The binder covers a patch of beta strands on a thioesterase family protein from Enterococcus. On this surface, leucines lie among charged and polar side chains, mainly glutamate, lysine and glutamine. Nothing here has been tested at the bench, and every structure and outcome comes from computational prediction.

Target sequence: MRQKQFTVTKDLTAEKMGSGGLAVLATPAVVQMVENTCFEYLQEKQLDSTKTTVGVKFELVHLKPSKIGATITVEVDIELSQSGKTLFLFQCYEGNVVIAKGKHQRVEVKTADFLNQL

Starting binder sequence: GSSAAGYDAEALLSLVRRNRRARPRASRALERWIKGGASKEEILELIEMAFDDDPELMEEYKRVLNQ

A model of the two together, with the target as the first chain:
């Protein structure tokens, strides 16, 4: 289990990111917060500097809006890891209130191989 | 028998329990999701991820899920 906190800045609002008309935490910003938390968690465990992980699936329910200045706690847990694939369950909190939840899958890749296939 | 979730949860849990020692992490995850009311599509995705290294076992789970 890993936690990370984020502050809702003006740049992370739906209005600023172009995902909506309101100056509240954008759904894509929640996705970024969760992906960052999952990525860092796996990268800290990675002993091979030629490898990284890439996101391949994301499922989110964004339950409640959050204002500029709110602190968002992202909590992620590895549900299953198999054959270089990792499935995360996540919940996001503002205080004690769940504001988002879902699943995220990442796949281990060799950085050079991945970039050479572009 | 089908349930409200569209699959026979008890039949699937029986298979999960038979594999508990061999696949403890997969079995724990499947049990949690089935008991939590996960959809048939969610259970299928978990099966495919958990058993991608054992096609025969994967197909056995899929057969029970789809009966």
């Amino acid at each position: 289990m890993r936690q990370k906190q984020f502050t809702v800045t003006k740049d992370l609002t739906a209005e600023k990111m172009g995902s909506g008309g309101l100056a509240v935490l954008a759904t894509p910003a929640v996705v970024q917060m969760v992906e960052n938390t999952c990525f860092e968690y796996l990268q800290e465990k990675q002993l091979d500097s030629t490898k990284t992980t890439v996101g391949v699936k994301f499922e989110l329910v964004h339950l409640k809006p959050s204002k500029i200045g709110a602190t968002i706690t992202v909590e992620v847990d590895i549900e299953l890891s198999q054959s270089g694939k990792t499935l995360f369950l996540f919940q996001c909190y503002e205080g004690n209130v769940v504001i988002a939840k879902g699943k995220h899958q990442r796949v281990e890749v060799k950085t050079a191989d991945f970039l050479n296939q572009l | 028998g089908s349930s409200a979730a569209g699959y026979d949860a008890e039949a699937l849990l029986s298979l999960v329990r038979r594999n508990r020692r061999a696949r403890p992490r997969a079995s724990r995850a499947l049990e949690r999701w089935i008991k939590g009311g996960a959809s048939k599509e969610e259970i299928l995705e978990l099966i495919e991820m958990a058993f991608d290294d054992d096609p025969e076992l994967m197909e056995e789970y899929k057969r029970v899920l789809n009966q």

The binder meets the target with its second and third helices. From the second, Ala29, Arg32 and Trp33 gather around the target's Glu79. From the third, Met49 lies against the target's Leu80, Lys85, Thr86 and Leu87, while Glu42 and Glu45 pair with the target's Lys103 and Lys57. In the following loop, Asp52 and Asp53 make polar contacts with the target's Gln82, Ser83 and Lys85. This design is the first baseline, and a mutant replaces the baseline only by improving on it.

The first mutant has lysine in place of Arg32, tyrosine in place of Trp33, glutamine in place of Glu42 and phenylalanine in place of Met49, and computed binding is about unchanged. Lys32 keeps the salt bridge to the target's Glu79. Tyr33 still leans on that glutamate but loses the tryptophan's hydrogen bond to it and its reach to the target's Leu87 and Lys103. Gln42 gives up the salt bridge to Lys103, which the binder's Glu45 takes over. Phe49 adds contact with the target's Gln105 and a backbone hydrogen bond to its Lys85. Gains and losses may cancel, and the baseline stays.

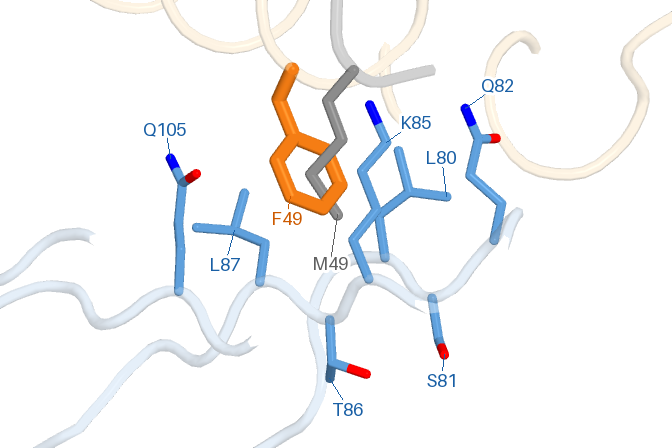
Phenylalanine in place of Met49 beside the target's Leu80, Lys85, Leu87 and Gln105, with the old side chain gray, the new one orange and target residues blue. These views use one predicted model apiece and draw its polar contacts as dashes; the discussion ignores those that don't recur across predictions.

With glutamine in place of Trp33 as the only swap, predicted binding is weaker. The tryptophan hydrogen bonds to the target's Glu79 and spreads its rings over Leu87 and Lys103, whereas the mutant cannot be placed reliably. In this baseline, the interface may depend on the area that the large side chain covers.

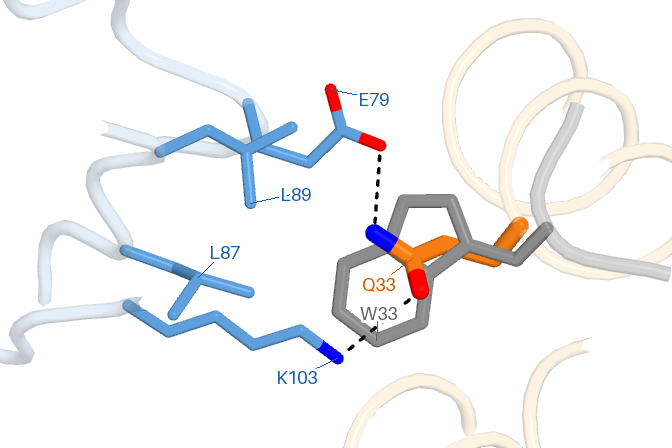
Glutamine in place of Trp33, near the target's Glu79, Leu87 and Lys103.

Tyrosine in place of Trp33, glutamine in place of Glu42, aspartate in place of Met49 and methionine in place of Ala50 are together strongly disfavored by the calculation. No dependable pose emerges. Aspartate is a plausible culprit, since it puts a charge where methionine lies against the target's leucines, but the swaps are not tested separately.

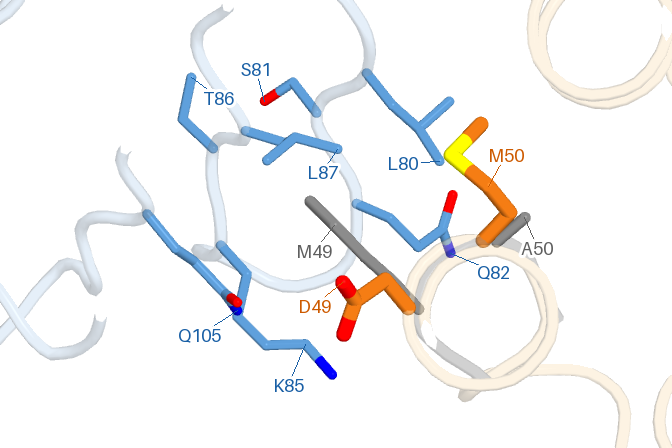
Aspartate in place of Met49 and methionine in place of Ala50, overlaid on the baseline pose near the target's Leu80, Gln82 and Leu87.

Tyrosine in place of Leu46 sends computed binding far down. The leucine, on the third helix, only grazes the target's Leu80 and Leu87, and the mutant's position is uncertain. So light a contact does not explain the drop, though a larger, more polar side chain may fit poorly between the binder's helices and the target.

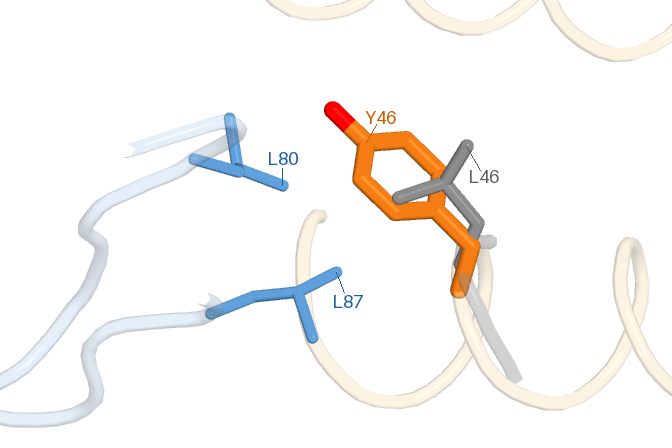
Tyrosine in place of Leu46, overlaid on the baseline pose beside the target's Leu80 and Leu87.

The next mutant carries glutamate in place of Ala29, asparagine in place of Arg32, histidine in place of Trp33 and glutamine in place of Glu45. Predicted binding is much weaker, with no settled arrangement for the complex. The second-helix swaps remove the positive partner of the target's Glu79, shrink the ring beside it and bring a negative charge close. That combination could be the cause, although no single swap can be blamed.

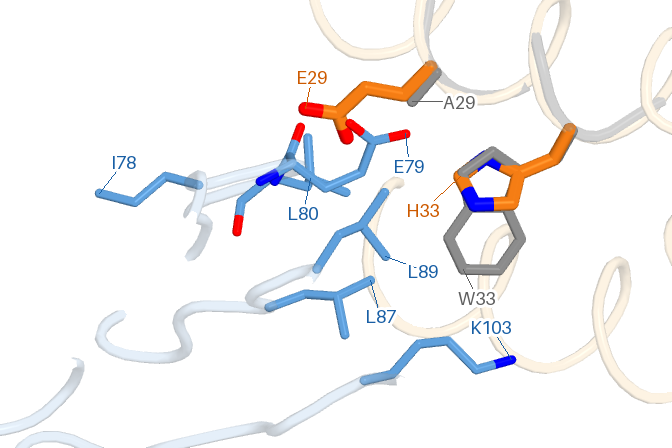
Histidine in place of Trp33 and glutamate in place of Ala29, overlaid on the baseline pose near the target's Glu79, Leu80 and Leu87.

The calculation strongly disfavors leucine in place of Asp53. This loop aspartate hydrogen bonds to the target's Gln82, which a leucine side chain cannot do, and the mutant docks nowhere convincingly. That bond need not be the whole explanation, as a greasy residue may also suit this polar loop poorly.

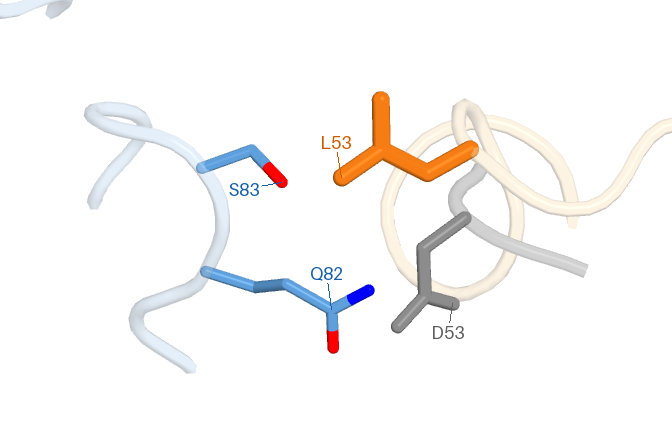
Leucine in place of Asp53, near the target's Gln82 and Ser83.

For arginine in place of Glu42, computed binding goes down sharply. The glutamate sits near the target's like-charged Glu59 but forms a salt bridge with its Lys103. Reversing the charge might seem to suit Glu59, yet the model finds no trustworthy pose. Setting a long, positive side chain against Lys103 probably costs more than it relieves.

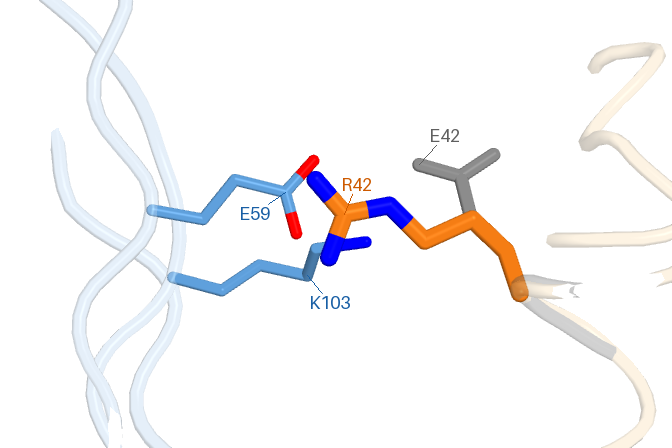
Arginine in place of Glu42, overlaid on the baseline pose near the target's Glu59 and Lys103.

With phenylalanine in place of Met49 on its own, predicted binding is much stronger. The ring keeps the methionine's contacts with the target's Leu80, Lys85, Thr86 and Leu87, extends to Gln105, and comes with a backbone hydrogen bond to Lys85. The binder's Ala50 gains a backbone hydrogen bond to the target's Gln82, while Asp52 and Asp53 lose their bonds to Ser83 and Gln82. A broad, rigid, nonpolar ring seems to fill this site better than a flexible chain. This mutant becomes the baseline, and the first mutant's other swaps appear to have masked the benefit.

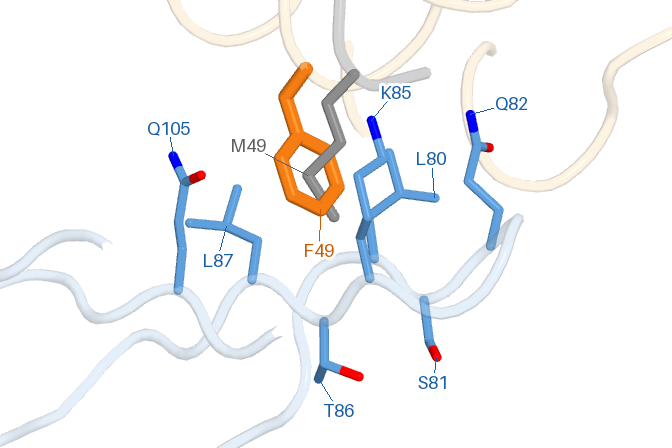
Phenylalanine in place of Met49, among the target's Leu80, Lys85, Thr86, Leu87 and Gln105.

Proline in place of Arg25 is heavily disfavored by the calculation. The arginine, early in the second helix, only brushes the target's Leu80 and Ser81, and the mutant has no well-defined placement. The contacts say little here, but a second proline directly after the binder's Pro24 could distort the start of the helix.

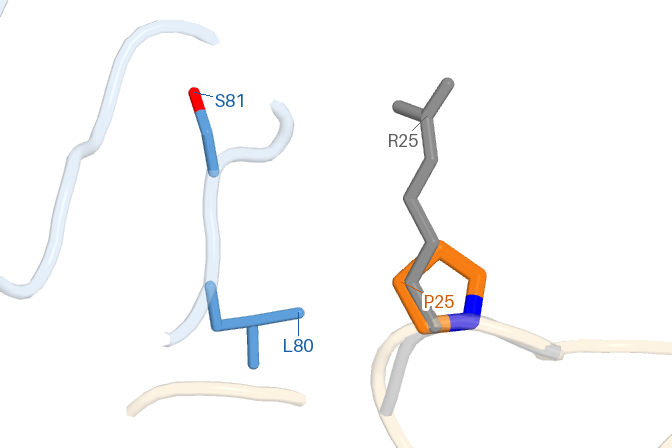
Proline in place of Arg25, overlaid on the baseline pose near the target's Leu80 and Ser81.

Glutamate in place of Leu46 makes predicted binding far weaker. A carboxylate now stands where leucine faces the target's Leu80 and Leu87, and the pose becomes unreliable. Taken with the tyrosine result, this suggests that the position needs a moderately sized nonpolar side chain, perhaps partly to hold the binder's own helices together.

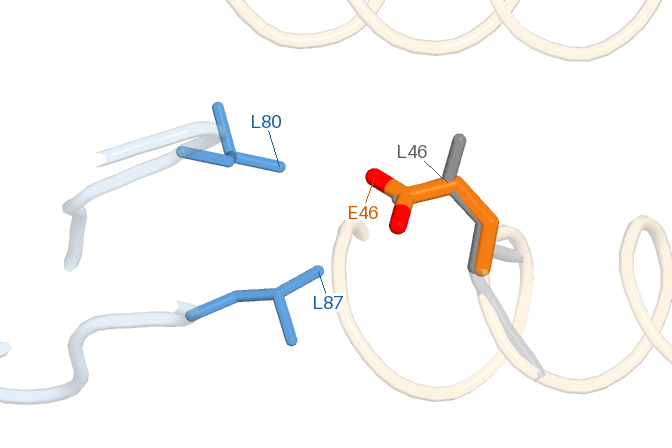
Glutamate in place of Leu46, overlaid on the baseline pose beside the target's Leu80 and Leu87.

With tyrosine in place of Phe49, computed binding goes down steeply. The ring still meets the target's Leu80, Lys85, Leu87 and Gln105, loses Thr86, and adds hydrogen bonds to the backbone of Leu80, Lys85 and Leu87. These contacts do not account for the result. Burying a hydroxyl in a snug site may cost more than its bonds return.

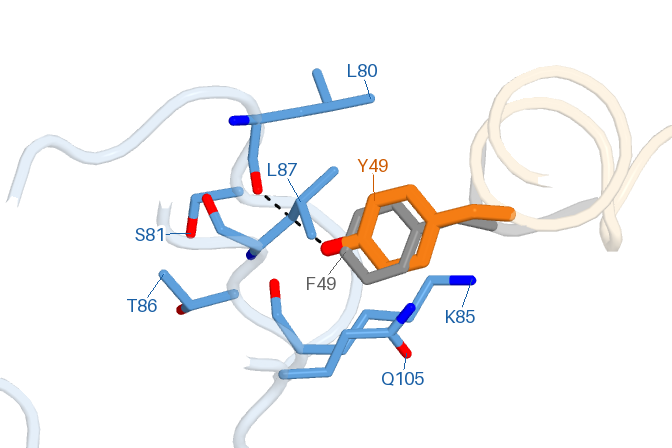
Tyrosine in place of Phe49, among the target's Leu80, Lys85, Thr86, Leu87 and Gln105.

A mutant with glutamine in place of Trp33, lysine in place of Ala38, aspartate in place of Glu42 and glutamine in place of Glu45 is favored by the calculation. Gln33 keeps the hydrogen bond and contact with the target's Glu79, though it falls short of Leu87 and Lys103. Asp42 preserves the salt bridge to Lys103, and Lys38, in a loop, makes no lasting target contact. Gln45 trades salt bridges with the target's Lys57 and Lys103 for hydrogen bonds to Glu59 and Lys103, ending a like-charge pairing with Glu59. Elsewhere, the binder's Arg25 and Arg32 gain hydrogen bonds to the backbone of Ser81 and Glu79 respectively, and Leu46 settles against the target's Leu80.

Relief of charge repulsion is a reasonable explanation, but the credit belongs to the group. Gln33, disfavored alone in the starting design, is accommodated alongside Phe49 and these other swaps. All four are carried into the new baseline.

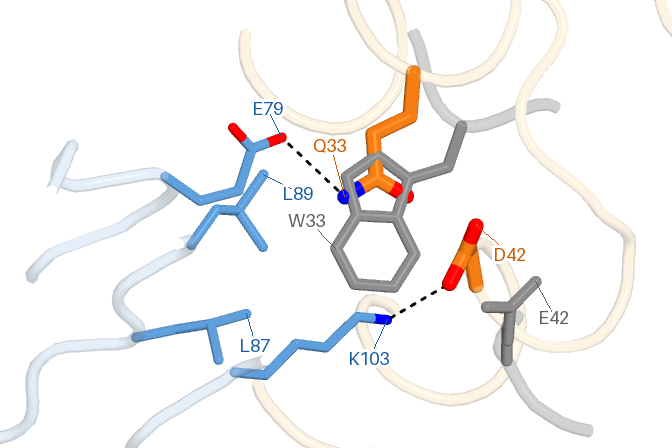
Glutamine in place of Trp33 and aspartate in place of Glu42, near the target's Glu79, Leu87 and Lys103.

Serine in place of Ala4, serine in place of Ala29, methionine in place of Phe49 and methionine in place of Ala50 together bring computed binding far down. The model cannot position this mutant with assurance. Going back to methionine at 49 undoes an established gain and probably contributes. Ala29 and Ala50 lie against the target's Leu80 and Gln82, so polarity or bulk there may also matter, whereas Ala4 has no steady contact to lose.

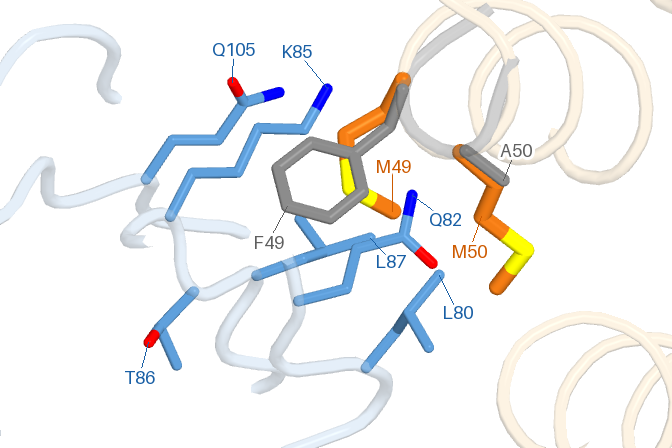
Methionine in place of both Phe49 and Ala50, overlaid on the baseline pose near the target's Leu80, Gln82 and Leu87.

With isoleucine in place of Arg32, arginine in place of Leu46, lysine in place of Ala50 and asparagine in place of Asp52, predicted binding is much weaker. No credible pose remains. The swaps remove the charges that pair with the target's Glu79 and Lys85 and bring long, positive side chains toward its Leu80 and Gln82. Any of these could contribute.

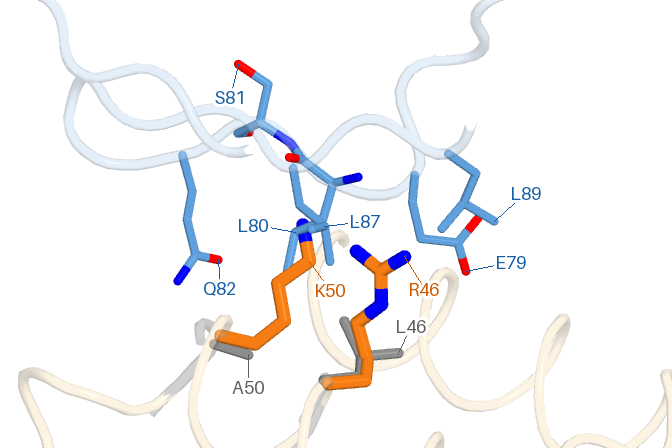
Arginine in place of Leu46 and lysine in place of Ala50, overlaid on the baseline pose near the target's Leu80, Gln82 and Leu87.

Leucine in place of Phe49 is strongly disfavored by the calculation. It still touches the target's Leu80 and Gln105, but the contacts with Lys85, Thr86 and Leu87 disappear, along with the backbone hydrogen bond. The binder's Arg25 also loses its bond to the target's Ser81, and Asp42 ends up near the like-charged Glu59. Being nonpolar is apparently not enough here without the reach and flat face of the ring.

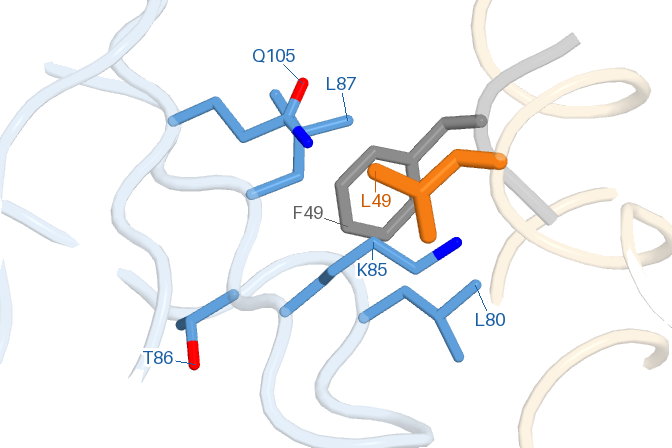
Leucine in place of Phe49, among the target's Leu80, Lys85, Thr86, Leu87 and Gln105.

Combining tyrosine in place of Arg23, methionine in place of Arg25, aspartate in place of Ala26 and leucine in place of Phe49 leaves computed binding far lower. The complex has no clear geometry. Leu49 is costly even alone, so little can be concluded about the other swaps, which lie near the target's Leu80, Ser81 and Gln82.

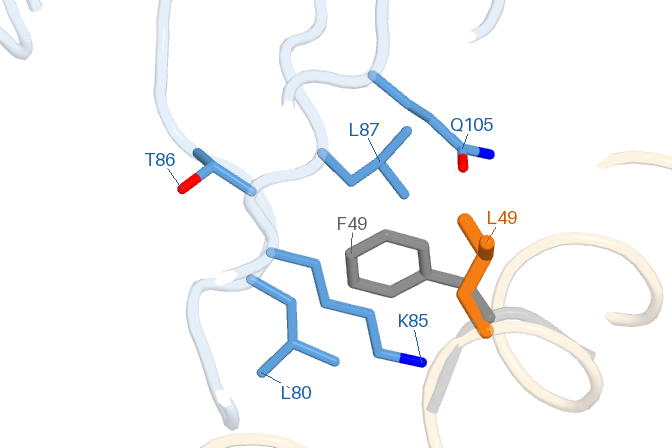
Leucine in place of Phe49, overlaid on the baseline pose near the target's Leu80, Lys85, Leu87 and Gln105.

The best design overall differs from the start by Gln33, Lys38, Asp42, Gln45 and Phe49. Its predicted binding is much stronger than the starting design's, and its interface is modelled with confidence.

Final binder sequence: GSSAAGYDAEALLSLVRRNRRARPRASRALERQIKGGKSKEDILQLIEFAFDDDPELMEEYKRVLNQ

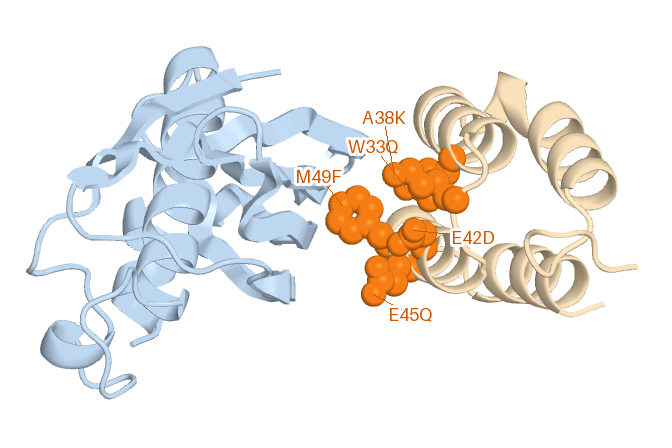
The whole final complex, with the target pale blue, the binder pale orange and the side chains that differ from the start as orange spheres.

Against this target, the predictions most clearly favor phenylalanine at binder position 49, set among the target's Leu80, Lys85, Thr86, Leu87 and Gln105. Methionine, leucine and tyrosine all fare much worse there. Beside it they favor leucine at 46 over tyrosine or glutamate. The best design also keeps small alanines at 29 and 50, although these are changed only in combinations.

Around that nonpolar center, the predictions favor matched polar partners: Arg32 and a hydrogen-bonding residue at 33 for the target's Glu79, an acid at 42 for Lys103, neutral Gln45 between Glu59 and Lys103, Asp52 for Lys85, and Arg25 for the backbone of Ser81. Support for Gln33, Asp42 and Gln45 comes only as a set, on top of Phe49. The calculations argue against arginine at 42, proline at 25, leucine at 53, and charges or hydroxyls pushed toward the target's leucines, even when they offer extra hydrogen bonds.